How can a small helical protein hold on to a site that mixes oily and polar chemistry? On the surface-adhesin E family protein of Stenotrophomonas maltophilia, the site consists largely of strands bearing aromatic and aliphatic side chains, bordered by loops with serines and charged groups. A binder has to cover the former while accommodating the latter. All binding outcomes here are predictions, drawn from computed structures of the complex and not from measurement.

Target: MKRMFFLLIAVAPAMAIAAGDDSRWLSIGRSPSGIETSVDKETVVRSGGNVTVWLRFTNGGKPLPRGDARVTEHKARIRYSCEAMTATYLSQSMHDNKGEYISGGPLSSVDAISPDSVNESVWRLFCTNP

Starting binder: MSEEVEKRVEELYEQMKEIRKKIKKLEPLLGLYFMIFLGGLFHKLMVVEEEGDEEAADEFEKELDEFEEKVDE

Co-folded model of the target and the binder:
Amino acid sequence: MKRMFFLLIAVAPAMAIAAGDDSRWLSIGRSPSGIETSVDKETVVRSGGNVTVWLRFTNGGKPLPRGDARVTEHKARIRYSCEAMTATYLSQSMHDNKGEYISGGPLSSVDAISPDSVNESVWRLFCTNP
Amino acid sequence: MSEEVEKRVEELYEQMKEIRKKIKKLEPLLGLYFMIFLGGLFHKLMVVEEEGDEEAADEFEKELDEFEEKVDE
Repeated sequence: MKRMFFLLIAVAPAMAIAAGDDSRWLSIGRSPSGIETSVDKETVVRSGGNVTVWLRFTNGGKPLPRGDARVTEHKARIRYSCEAMTATYLSQSMHDNKGEYISGGPLSSVDAISPDSVNESVWRLFCTNP
Repeated sequence: MSEEVEKRVEELYEQMKEIRKKIKKLEPLLGLYFMIFLGGLFHKLMVVEEEGDEEAADEFEKELDEFEEKVDE
């Protein structure tokens, strides 16, 4: 008596998506002008009632609408005071379409978080949560 | 720092506050984008104030005026 079993190993096609880089950036929204704002989930720092995050501004791989056409990515490090409801702008960096640094530096300004602002959305995401 | 430079720095700071008001009238994402740029200019003005140099103040004023033109577009 002869038994022949064909093992059919169905391997689901792997989606060839570079998920690692995109998965860390959570989109907050896209402006009518085409600017997409995202937050970096992997570099969130929580300390003493403050939450510090990196925001990223992009334009679908195209230059950001500004004077320097080389800039396709603009990042800013912002500290949110959960109790005071303020946003402190700490530093910025600007990069080209290859990810190479163009310019950047410290920021020295503070905003109160206004209703219906992008800062309020980020504040709600990190300050009113678990 | 001379009284003349100090007064000029105060005038530049007031101009930046007016630009901030203009930025807050923009749609929220574009407004935040420009507010971040303004934060860089506040830092530069602090450096100008510490140096007390009229030439540095002149260069900053030119940069600030160019930025305001972008905001007004």

Every substitution is in the 73-residue binder, which meets the target mainly through its second helix. Each mutant is made from, and compared with, the best design so far, called the incumbent.

What does Phe37Lys, in the second helix, do?

Result: The modelled interface improves greatly, and this mutant becomes the incumbent. Phe37 lay against the target's Arg66 and His74, whereas lysine keeps only His74. Arg66 now meets the binder's Phe34, Glu73 and Val71 backbone, although Glu27 leaves target Pro32. Removing the ring may free the arginine to settle among these new partners.

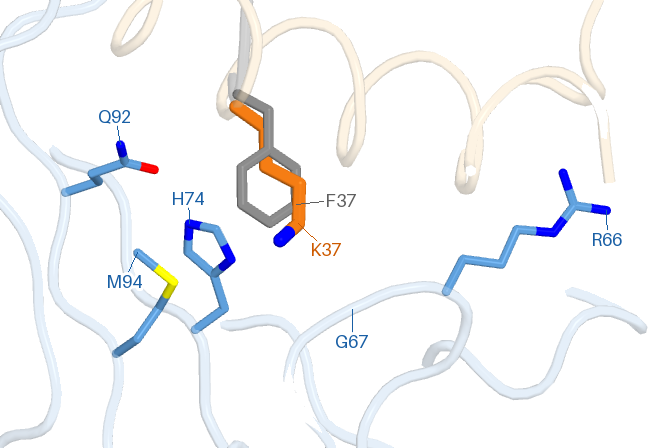
Phe37Lys near target Arg66 and His74, with the old side chain gray, the new one orange and target residues blue. The close-ups each come from a single predicted structure, whose polar contacts are dashed; the text goes by what most predictions agree on, which may be fewer bonds.

How does Gly40Ile, one turn further along, fare?

Result: It is strongly disfavored by the calculation. Gly40 only grazes the target's Gln92, Pro106 and Leu107, and the mutant has no reliable docked arrangement. A branched side chain probably cannot fit where the helix passes so close.

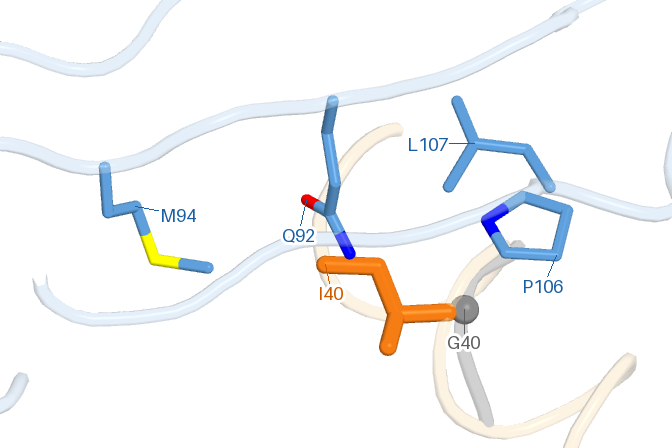
Gly40Ile, overlaid on the earlier pose, with target Gln92, Pro106 and Leu107.

What follows from Lys37Thr/Phe42His/Lys70Asp, spanning the second and third helices?

Result: The combination is predicted to impair binding severely. Thr37 trades the target's His74 for Arg66, and Asp70 loses the backbone hydrogen bond and close contact that Lys70 had with Arg66. New links, from His42 to the target's Ser108 backbone and from binder Glu63 to Arg66, evidently do not compensate. No single substitution can be blamed.

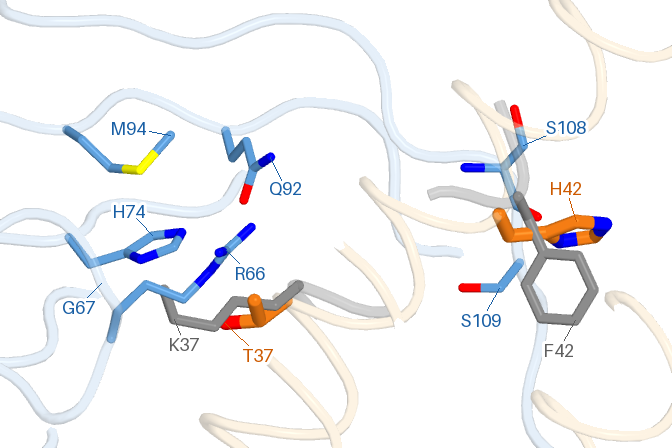
Lys37Thr and Phe42His with target Arg66, His74 and Ser108.

What is the effect of Leu32Lys, in the second helix?

Result: The modelled interface deteriorates sharply. Leu32 nestles among the target's Phe57, Tyr89 and Val118, and with lysine no dependable complex emerges. Burying a charge in this hydrophobic patch would likely cost it the water that stabilizes it.

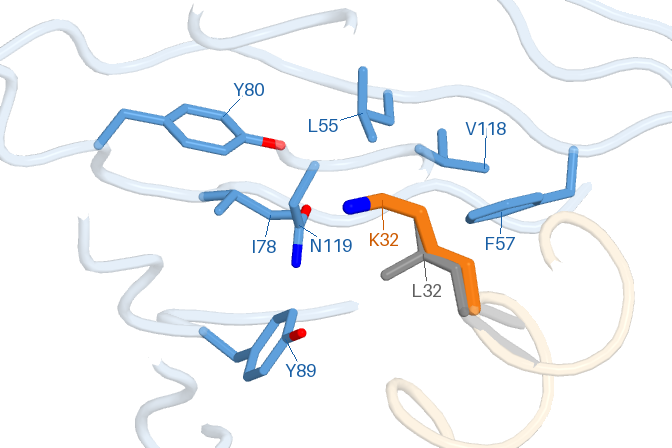
Leu32Lys, overlaid on the earlier pose, with target Phe57, Tyr89 and Val118.

And Glu27Gln, in the loop before that helix?

Result: The calculation heavily disfavors it. Glu27 hydrogen-bonds to the target's Ser31 and Ser33, while the glutamine mutant cannot be placed with confidence. A carboxylate may suit these serines better than a neutral amide, though that alone may not explain so large an effect.

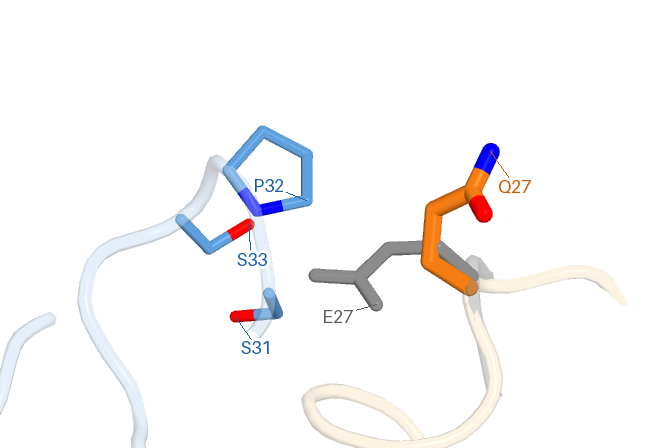
Glu27Gln, overlaid on the earlier pose, with target Ser31 and Ser33.

What happens with Val71Asp, in the third helix?

Result: It is predicted to impair binding. Val71 hydrogen-bonds through its backbone to the target's Arg66, which aspartate merely brushes despite its opposite charge. Binder Glu73 also loses Arg66, while Lys24 gains a salt bridge to target Asp111. Aspartate, a poor helix former, may unsettle the end of this helix.

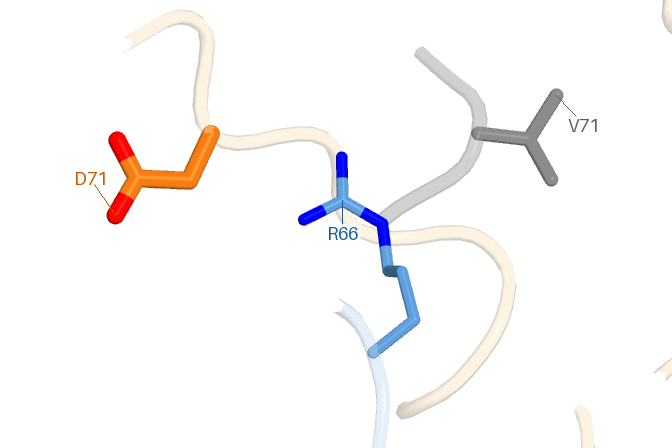
Val71Asp with target Arg66, the old binder overlaid on the new pose.

How does Pro28Met, at the start of the second helix, compare?

Result: Here the modelled interface deteriorates badly. Pro28 has only glancing contact with the target's Asp116 and Val118, yet the mutant finds no trustworthy pose. The contacts explain little; proline's rigidity may shape the turn into the helix.

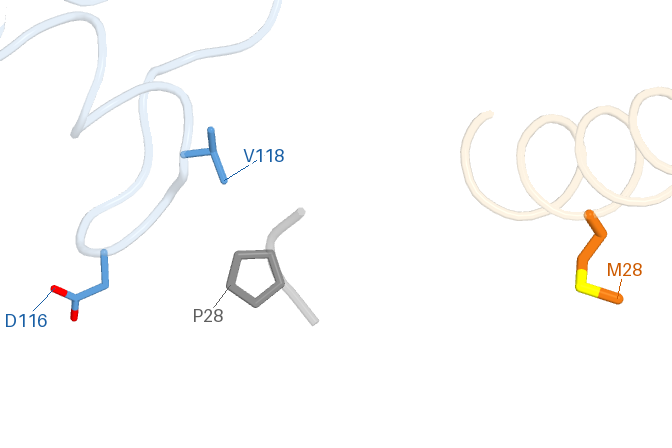
Pro28Met, overlaid on the earlier pose, with target Asp116 and Val118.

What comes of Leu30Thr, in the same helix?

Result: This mutant is disfavored by the calculation. Leu30 rests on the target's Ser33, whereas threonine only skims Ser31, Ser33, Ile35 and Arg66. Binder Glu27 also loses its hydrogen bond to target Ser31. The shorter, more polar side chain probably covers this edge less well.

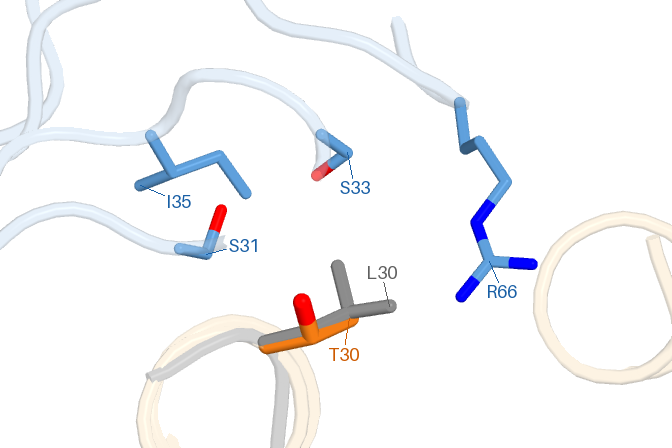
Leu30Thr with target Ser31, Ser33, Ile35 and Arg66.

What does Glu73Asp do at the binder's C-terminus?

Result: The modelled interface deteriorates. Glu73 lies against the target's Arg66, which aspartate scarcely reaches. Since the charge is unchanged, side-chain length is the likely cause.

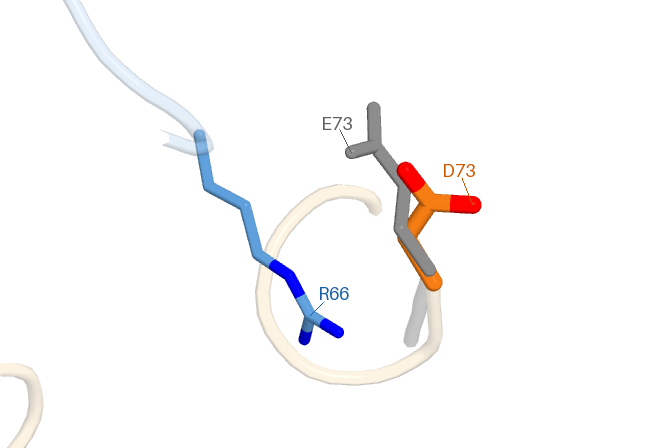
Glu73Asp with target Arg66.

How does Tyr33Leu, in the second helix, turn out?

Result: It is predicted to improve binding and is carried forward. Tyr33 contacted the target's Ile35, Phe57, Leu64 and His74 and hydrogen-bonded to the Pro65 backbone. Leucine keeps only Phe57 and His74, but binder Leu30 now reaches target Ile35 and Arg66. A smaller hydrophobic residue may let the neighboring helix turn seat better, outweighing the lost hydrogen bond.

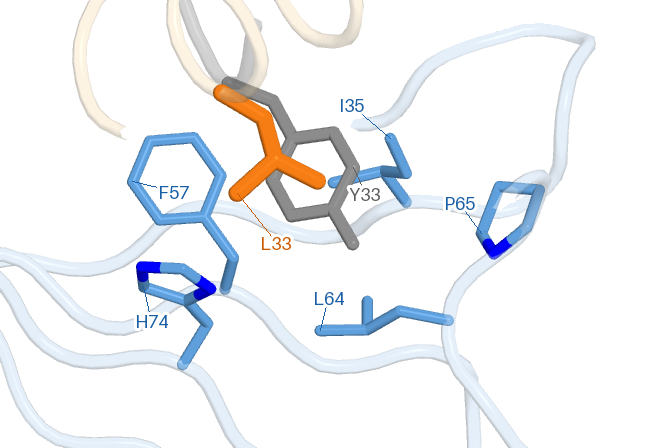
Tyr33Leu with target Ile35, Phe57, Pro65 and His74.

What about Leu29His/Gly39Ala/Phe42Arg, all along that helix?

Result: The calculation favors this mutant, making it the incumbent. His29 keeps most of leucine's contacts, gives up target Arg30 and forms a hydrogen bond to target Thr37. Ala39 retains the backbone hydrogen bond to the target's Ser108 while its methyl group meets Tyr89 and Leu107. Arg42 stays peripheral, like the phenylalanine, and binder Met46 gains contact with Ser108. Both the polar pairing and the added methyl could help, but their contributions cannot be separated.

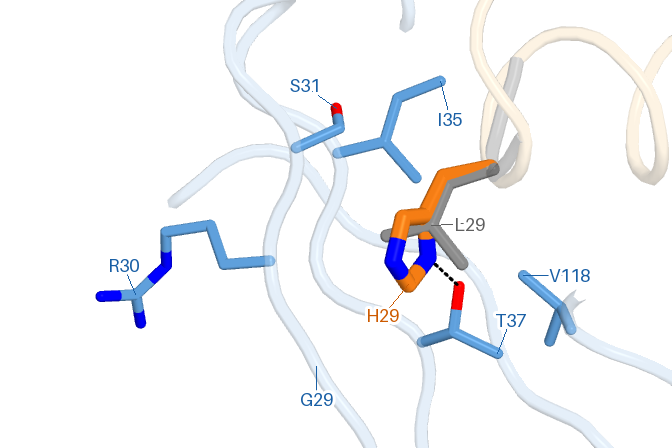
Leu29His with target Gly29, Ser31, Ile35, Thr37 and Val118.

What is the outcome of Glu27Ala/His43Ser/Val71Asp?

Result: A large impairment of binding is predicted. Ala27 cannot make glutamate's hydrogen bonds to the target's Ser31 and Ser33. Ser43 bonds to the target's Ser108 backbone but lacks histidine's broad contact with Pro106, Leu107 and Ser108. Asp71 keeps the backbone bond to target Arg66 this time. Lost contact at both ends of the second helix may matter, though the blame cannot be apportioned.

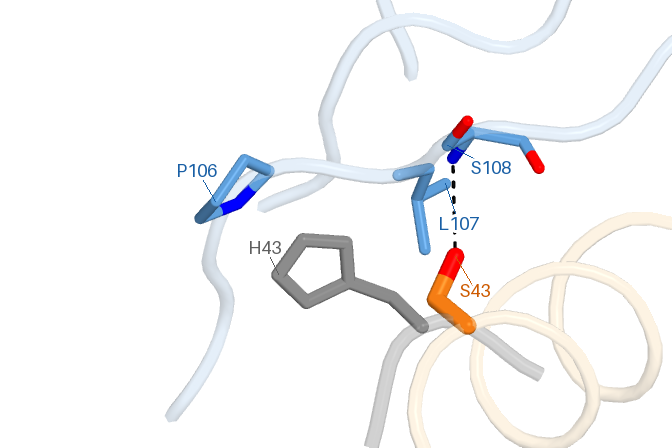
His43Ser with target Pro106, Leu107 and Ser108.

How does Glu27Gln/Leu33Lys/Ile36Val fare?

Result: The modelled interface deteriorates drastically. No credible pose remains. Lysine brings charge to where Leu33 met the target's Phe57 and His74, and valine shortens Ile36, which spanned target Phe57, Ala76, Ile78, Tyr89 and Gln92. Glu27Gln was already very damaging alone, so the cost of the other two is unknown.

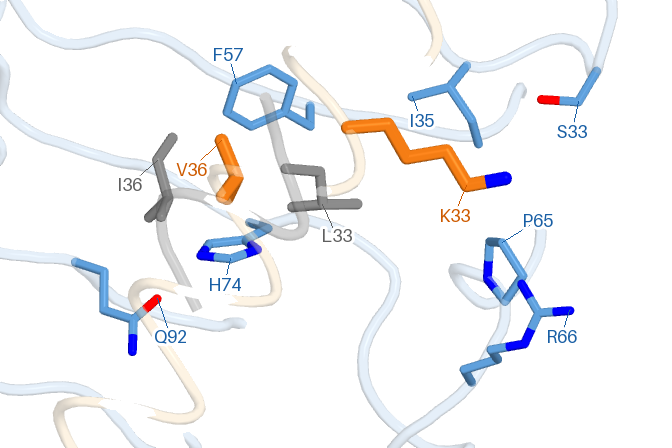
Ile36Val and Leu33Lys with target Phe57, His74 and Gln92.

What does the isomer swap Leu33Ile do?

Result: Predicted binding is essentially unchanged, and the incumbent keeps leucine. Isoleucine retains the target's Phe57 and exchanges His74 for Ile35, suggesting that either aliphatic shape serves. Binder Glu27 loses its serine hydrogen bonds without evident penalty, so those bonds are probably not the whole reason glutamate matters.

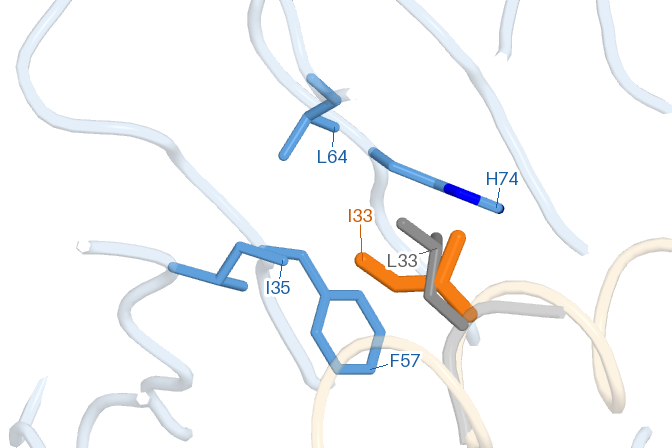
Leu33Ile with target Ile35, Phe57 and His74.

What follows from Arg20Trp/His29Gly/Leu30Arg, across the first and second helices?

Result: This mutant is strongly disfavored by the calculation, which yields no convincing complex. Tryptophan cannot form Arg20's salt bridge with target Asp111, and glycine removes the ring that bonded to target Thr37. Arg30 puts a positive charge where leucine touched the target's Ile35 and Arg66. Any of these could be responsible.

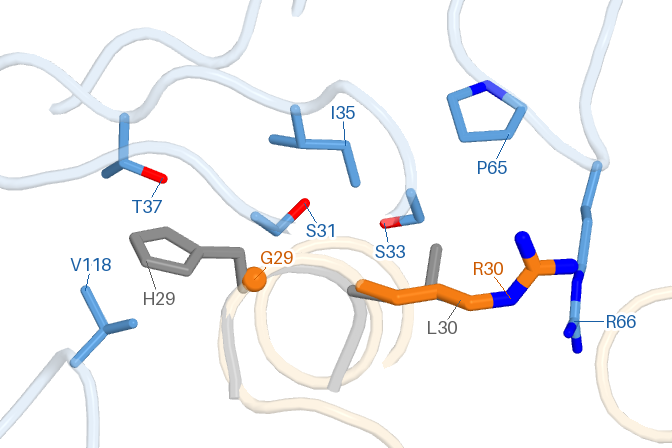
His29Gly and Leu30Arg, overlaid on the earlier pose, with target Ile35, Thr37 and Arg66.

And what is the effect of Pro28Arg?

Result: It is predicted to impair binding greatly. Although the target's Asp116 offers an opposite charge nearby, the mutant does not dock reliably. Methionine fared similarly, which suggests a need for proline's backbone shape or compact size.

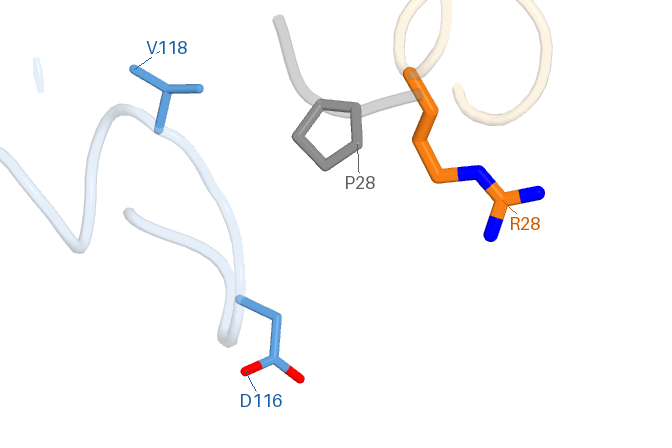
Pro28Arg, overlaid on the earlier pose, with target Asp116 and Val118.

The best design overall carries Leu29His/Tyr33Leu/Phe37Lys/Gly39Ala/Phe42Arg. Its interface is modelled with confidence, and it is predicted to bind far better than the starting design.

Final binder: MSEEVEKRVEELYEQMKEIRKKIKKLEPHLGLLFMIKLAGLRHKLMVVEEEGDEEAADEFEKELDEFEEKVDE

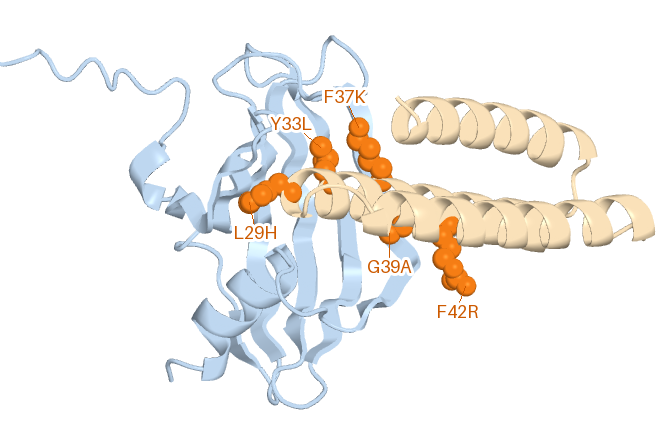
The final complex, with the target pale blue, the binder pale orange and side chains that differ from the start as orange spheres.

For this target, the predictions favor a helix with an aliphatic center: binder Leu32, Ile36 and leucine or isoleucine at 33, covering the target's Phe57 and Tyr89. Small residues suit the close approach to target Leu107, with glycine at binder position 40 and alanine accepted at 39. Beyond them, binder His43 lies along target Pro106 to Ser108. At the other end, the models favor binder Glu27, Pro28 and Leu30, with His29 pairing with target Thr37 and Arg20 with target Asp111, although these last two binder residues were never tested alone.

The target's Arg66 appears best served by lysine rather than phenylalanine at binder position 37, leaving it to Phe34, Lys70, the Val71 backbone and a full-length Glu73. The calculations argue against charge at binder position 32, bulk at 40, replacing Pro28 or Glu27, shortening residue 30 or 73, and adding aspartate at 71 simply because an arginine is near.